# Side-chain swaps in a minibinder against a STAS domain protein

The target was a STAS domain-containing protein from Planctomycetia.

Target sequence: MLNVQTVGSVNVIKVRSALQDECLANARKTVQDCLDKRRFWLILNLHDCPLINSQGLEFIVDSQQDCLARGGRLVVAEPQPLTSEILGVTGIDEQVAVYRDMRGALSDFAR

Starting binder sequence: SEEVEEIFEFLKGLIKERIDPRKNRFAKEFKKKYGKKLRKVRDSNLSEEEKLEELFFGGAVFGMMLEDEEDKKELKKFMDKKKKEVYN

A model of the two together, with the target as the first chain:
């Protein structure tokens, strides 16, 4: 359901199921664990995430705000077409950077 | 064109009546941006097939944005009926 991989200073959180219910609860805990360990540079990879409900969208925005408050940031990578559309029409992609691939997302943190 | 208008008006109705800012904190921005996108599709030079494809994709977008399960079922029923009329 969730997988965390460290790439240099960045934690990559890969969501492997719909970002709702139990998966969402686990995602919230995963982000909190990262923040507790002072890992404030996060990529949320949504390649294998087929659905996001409104609470999942809140999670993305709130997690980015939590990272920003600590001098880091969260970005989204590889959203599926429907998810990409949702991020656009909700305005979330104006607040949270969204990348089509991991190369772009990792490059964001090298700047 | 008659099918495009019917689907557009159905989705416009959902935006107006069922995307509720008290239940979904993204509702205001969604209404603004997606309402504009749907009107652009309706008024575009796209073929009827392309317009229908955009509106059916809109059904999936609305499915993710609706909070009420009964509203989701109504949307699915409407869209399945329209897909059957267009493709069967």
């Amino acid at each position: 359901m969730l997988n965390v991989q460290t790439v240099g200073s960045v934690n990559v959180i890969k969501v492997r199921s719909a970002l709702q219910d139990e998966c969402l609860a686990n995602a919230r805990k995963t982000v909190q664990d990262c923040l507790d360990k002072r890992r404030f540079w996060l990529i949320l990879n949504l390649h294998d995430c087929p659905l996001i409900n409104s609470q999942g969208l809140e999670f993305i925005v709130d997690s980015q705000q939590d990272c920003l408050a600590r001098g880091g940031r969260l970005v989204v990578a590889e959203p599926q077409p429907l998810t990409s559309e949702i991020l656009g029409v909700t305005g979330i992609d104006e607040q949270v950077a969204v990348y089509r691939d991991m190369r772009g997302a990792l490059s964001d943190f090298a700047r | 064109s008659e099918e495009v208008e019917e689907i557009f008006e159905f989705l416009k109705g959902l935006i107006k009546e069922r995307i509720d800012p008290r239940k979904n904190r993204f509702a205001k921005e969604f209404k603004k941006k997606y309402g504009k996108k749907l009107r652009k599709v309706r008024d575009s030079n796209l073929s009827e097939e392309e317009k229908l494809e955009e509106l059916f994709f809109g059904g999936a977008v609305f499915g993710m944005m609706l909070e009420d399960e009964e509203d989701k079922k109504e949307l699915k029923k409407f869209m399945d009926k329209k897909k059957k009329e267009v493709y069967n």

All structures and binding effects described here were predicted by computation, and none was measured.

## The binder's second helix and adjoining positions

The first mutant changed the binder from E to N at position 9 and E to T at position 29, and was predicted to bind about as readily as the baseline, the starting design. Position 9 made no lasting target contact. T29 still touched target T90 and removed a negative charge near target E94, while binder Y34 lost target V89. Neither swap was kept.

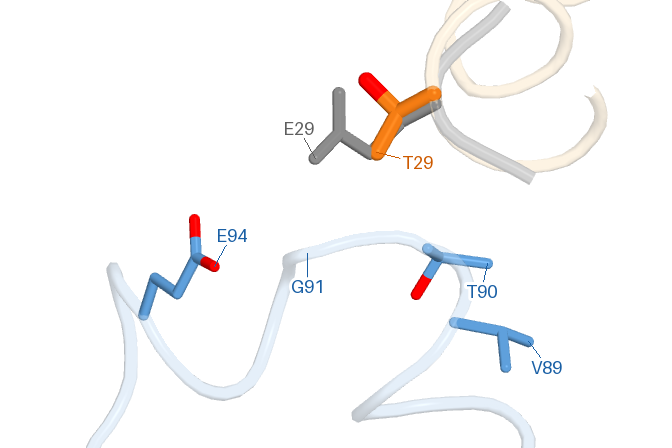
E to T at position 29 near target V89, T90 and E94, with the old side chain gray, the new one orange and target residues blue. In every panel, a dashed line is a polar contact in that particular model; the description keeps to bonds found in a majority of the models.

With E to R at position 29, F to I at position 57 and M to D at position 65, predicted binding was greatly diminished. The complex could not be modelled reliably. Binder F57 had rested on target L82 and E85, and binder M65 on target I86 and T90. Placing a charge against that largely nonpolar surface may have been costly.

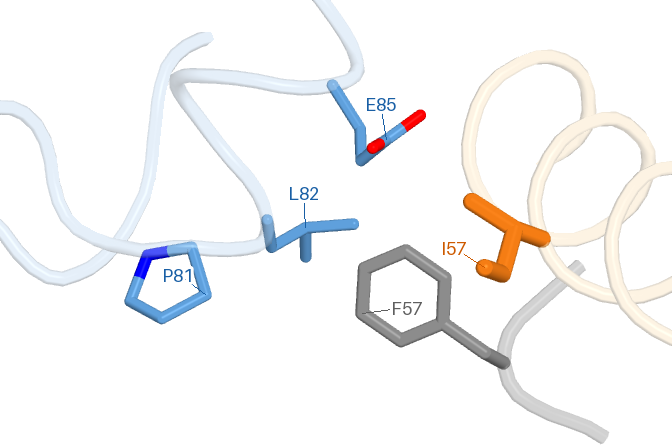
F to I at position 57, beside target P81, L82 and E85.

The predicted affinity conferred by N to Y at position 24 and K to Y at position 37 fell far below the baseline's, and the binder's placement became uncertain. Binder N24 had only grazed target S54, but binder K37 had formed a salt bridge with target E85, which a neutral tyrosine could not replace.

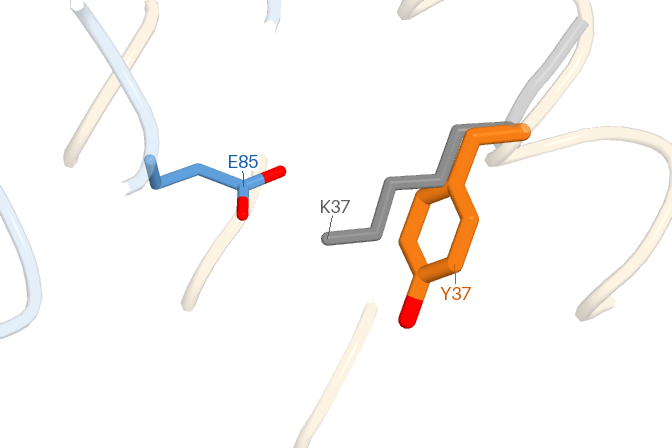
K to Y at position 37, overlaid on the earlier pose near target E85.

## The surface around target L57, V61 and I92

The mutant with F to N at position 26 and E to I at position 85 was predicted to associate much less readily, with no dependable binding geometry. Binder E85 had no steady contact, whereas binder F26 had covered target L57, E58, V61, T90 and I92. A small polar amide was probably a poor substitute for a ring on this mostly hydrophobic patch.

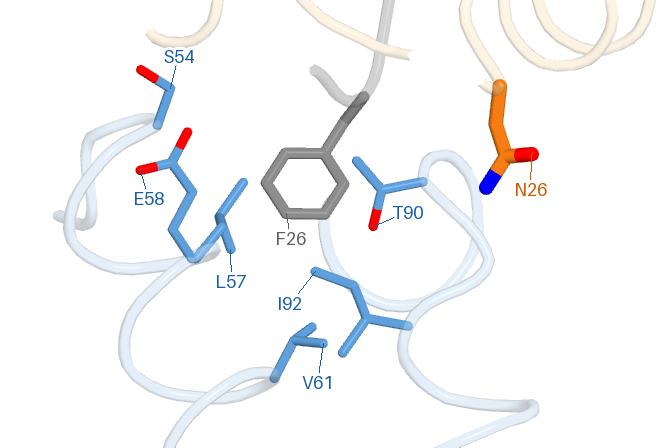
F to N at position 26, overlaid on the earlier pose near target L57, V61 and I92.

In the presence of F to V at position 26, K to P at position 33 and Y to H at position 34, modelled binding weakened sharply and no credible complex emerged. Binder K33 and Y34 had both touched target V89, and the lysine had paired with target E94. Valine offered less reach than F26, and proline tends to disrupt helices, so several causes were plausible.

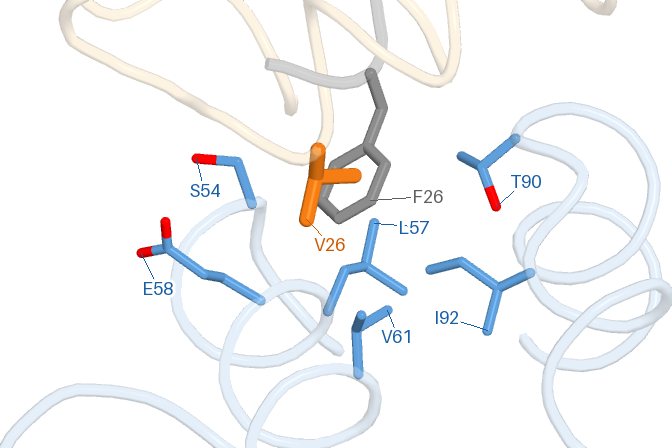
F to V at position 26, facing target L57, V61, T90 and I92.

For F to I at position 26, F to E at position 30 and E to I at position 67, computed affinity trailed the baseline's by a wide margin. The arrangement was again unresolved. Besides shrinking F26, these binder swaps put a charge where F30 had met target V89 and removed the side chain that hydrogen-bonded to target S54.

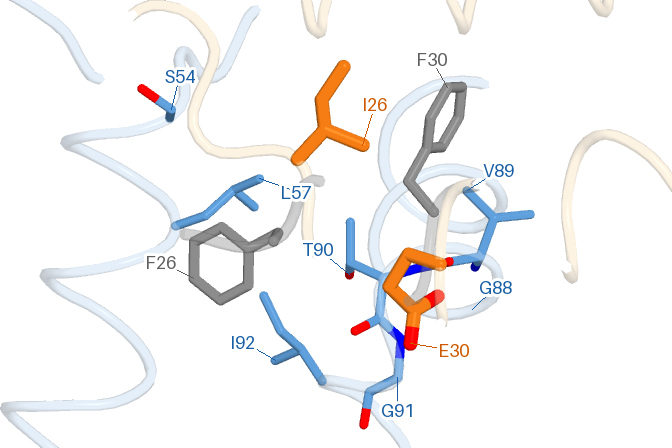
F to I at position 26 and F to E at position 30, overlaid on the earlier pose near target L57, V89 and I92.

## Around target G88 and V89

The mutant carrying K to R at position 33 and N to G at position 88 was predicted to associate more readily than the baseline. Binder R33 retained the contact with target V89 and the salt bridge to target E94, and added a hydrogen bond to the backbone of target G88. Binder E29 also no longer lay close to that glutamate. Binder position 88 made no steady contact, so arginine, with its extra hydrogen-bond donors, was the likelier contributor. Both swaps entered the baseline.

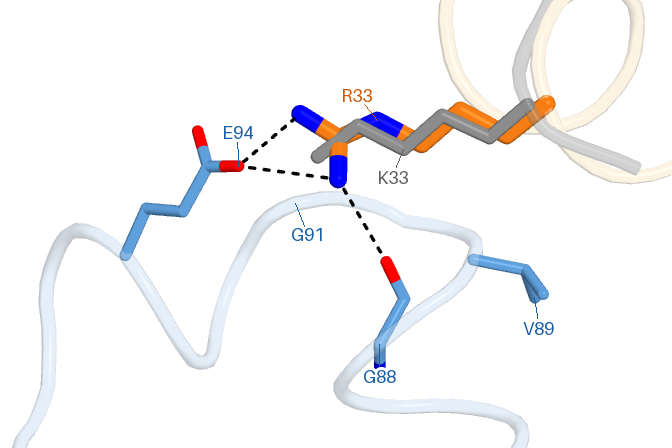
K to R at position 33, beside target G88, V89 and E94.

With F to W at position 30 and M to F at position 64, predicted binding was much reduced. Binder W30 still met target V89, and binder F64 kept target L51, L82 and I86 but lost I52. Binder E29 and Y34 lost target T90 and V89, respectively, suggesting that the added bulk disturbed the fit.

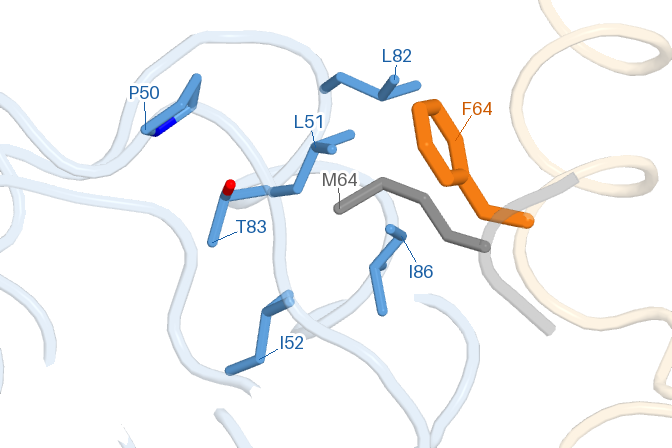
M to F at position 64, among target L51, I52, L82 and I86.

The affinity expected from F to Y at position 26 and K to L at position 37 lay far below the baseline's, with no trustworthy model of the complex. Tyrosine added a hydroxyl where the binder met a hydrophobic patch, and leucine removed the charge that paired with target E85. Either could have been responsible.

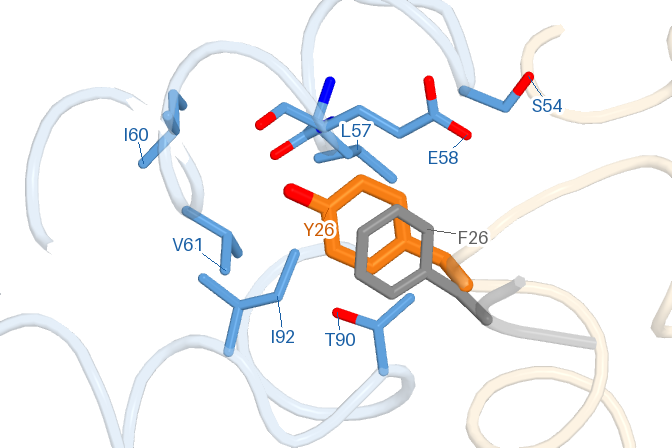
F to Y at position 26, overlaid on the earlier pose near target L57, V61 and I92.

## The binder's third helix and target L82

The mutant with A to K at position 60 was predicted to associate about as readily as the baseline. Both side chains touched target L82, and the lysine gained no charged partner. The position apparently had room to spare, but the swap was not retained.

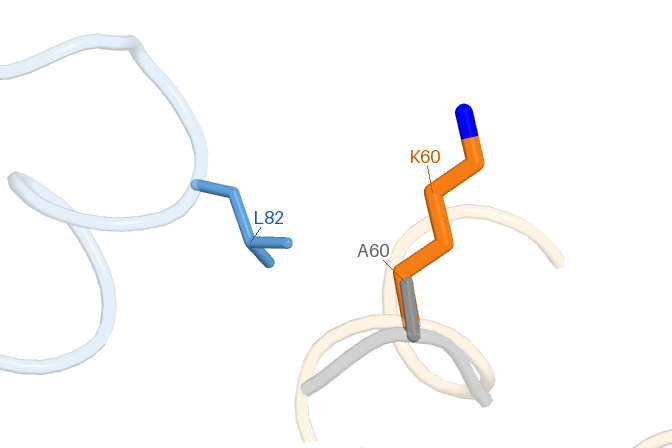
A to K at position 60, next to target L82.

In the presence of V to L at position 61, modelled binding appeared essentially unaffected. The longer side chain reached beyond target L82 to E85 and I86, and binder F30 also gained target I86. The extra contact brought no evident benefit, and valine stayed.

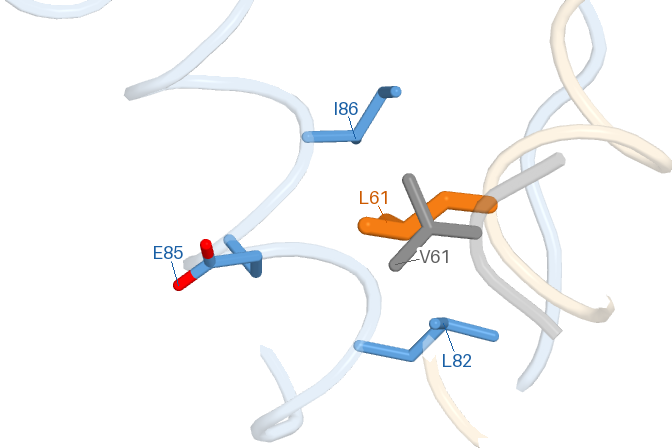
V to L at position 61, near target L82, E85 and I86.

The predicted affinity conferred by F to V at position 62 exceeded the baseline's. Neither side chain made steady contact with the target, so the interface contacts did not explain the gain. The swap joined the baseline.

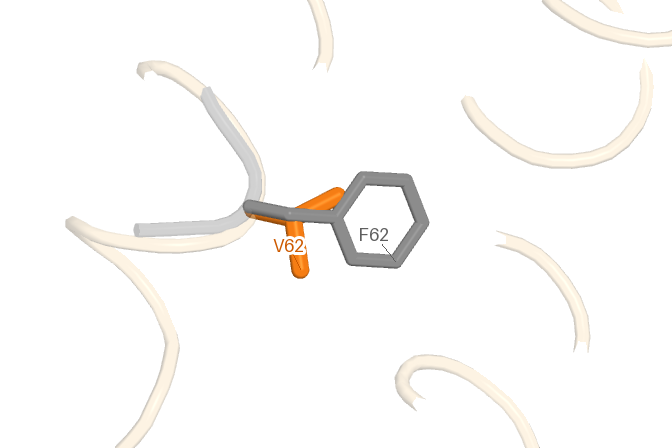
F to V at position 62, with no target residue near enough to show.

## The binder's loop and outlying helical positions

The mutant with R to Y at position 25 and F to W at position 26 was predicted to associate far less readily. Binder R25 had lain against target E58 and formed a salt bridge with D62, whereas tyrosine merely brushed target S54. Binder W26 gained target S54 but lost V61. These losses probably outweighed a new contact between binder F57 and target P81.

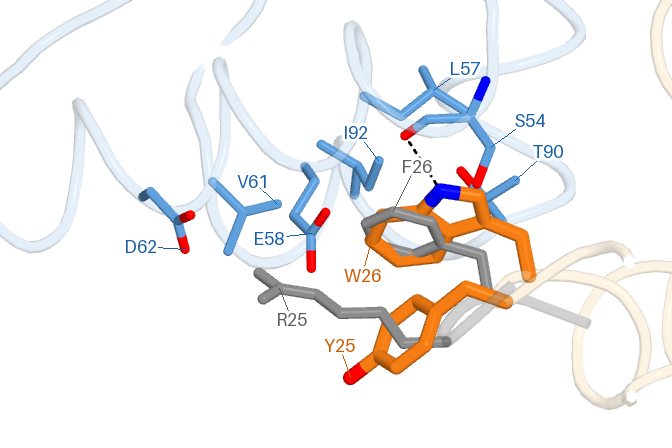
R to Y at position 25 and F to W at position 26, near target S54, E58, V61 and D62.

With M to I at position 79, predicted binding was about the same. This conservative swap in the binder's fourth helix made no lasting target contact before or after, and was set aside.

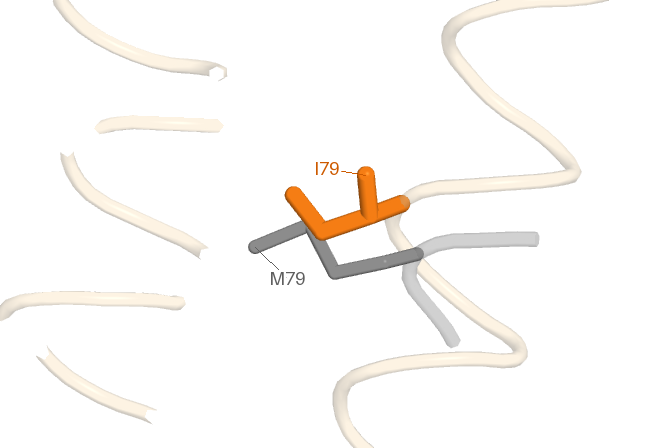
M to I at position 79, with no target residue in range.

The computed affinity with D to N at position 43 roughly equalled the baseline's. Neither the acid nor the amide engaged the target steadily, and the baseline was unchanged.

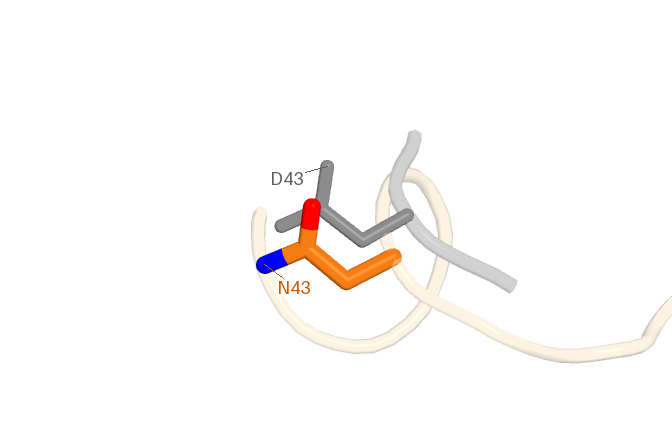
D to N at position 43, with no target residue close by.

## Around target L51 to S54

The mutant combining E to V at position 2, E to D at position 49 and M to S at position 64 was predicted to associate more readily than the baseline. Binder positions 2 and 49 had no steady contacts. Binder M64 had pressed against target L51, I52, L82 and I86, while serine only skimmed these and target N53 and S54. Binder M65 exchanged target I86 for L57. A smaller residue may have let the helix settle better, although its effect was not isolated. All three swaps were carried forward.

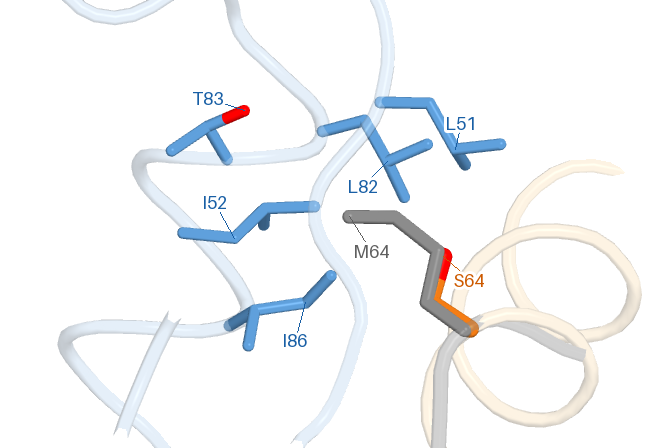
M to S at position 64, near target L51, I52, L82 and I86.

In the presence of N to L at position 24 and F to V at position 26, predicted binding dropped steeply and the binder could not be placed with confidence. Binder N24 had rested against target S54. Its replacement removed a polar group, while valine probably covered too little of the patch that binder F26 had occupied.

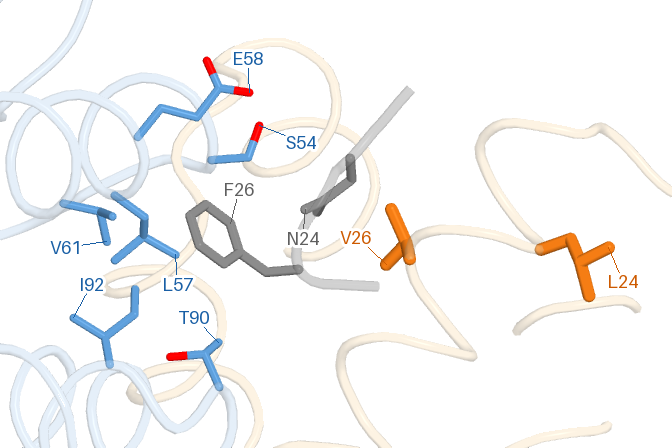
N to L at position 24 and F to V at position 26, overlaid on the earlier pose near target S54, L57 and V61.

The predicted affinity conferred by N to V at position 24 trailed the baseline's. Valine hardly reached target S54, although binder F30 gained target T90. Asparagine may have suited the polar serine, or the shape of its own loop, better than a hydrophobic residue did. The swap was dropped.

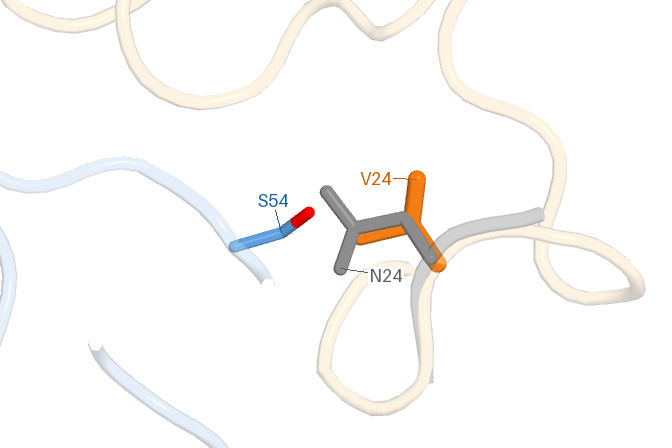
N to V at position 24, beside target S54.

## What the target asks of a binder

The best design carried V2, R33, D49, V62, S64 and G88. Its interface was modelled confidently, and its predicted binding far exceeded that of the starting design.

Final binder sequence: SVEVEEIFEFLKGLIKERIDPRKNRFAKEFKKRYGKKLRKVRDSNLSEDEKLEELFFGGAVVGSMLEDEEDKKELKKFMDKKKKEVYG

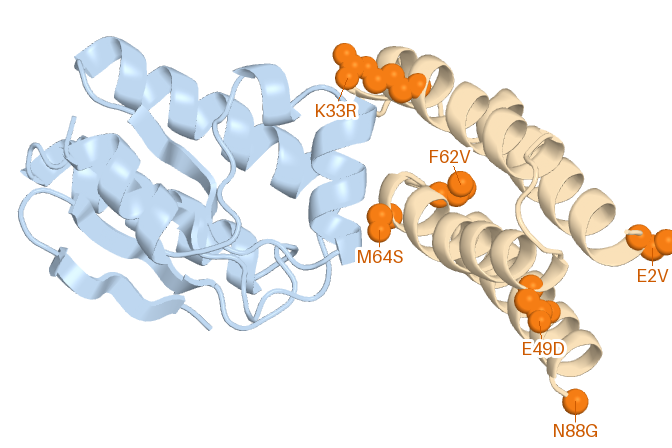
The final complex, with the target pale blue, the binder pale orange and side chains that differ from the start as orange spheres.

The predictions favored phenylalanine at binder position 26, over target L57, V61, T90 and I92. Every mutant that replaced it fared far worse, though each carried other swaps too. Binder F30 and Y34 supplied further rings against target V89, while binder F57, A60 and V61 covered target L82, and binder M65 met target L57 and T90.

Around this core, the favored design paired positive charges with the target's acids: binder R25 with D62, R33 with E94 and K37 with E85. Binder R33 also bonded to the target backbone at G88, and polar binder residues N24 and E67 met target S54.

The predictions leaned against losing those salt bridges, putting acids on the hydrophobic face, or making binder position 24 hydrophobic. They also gave no reward for bulk alone: larger residues at binder positions 60 and 61 changed little, and the best design had a small serine at position 64.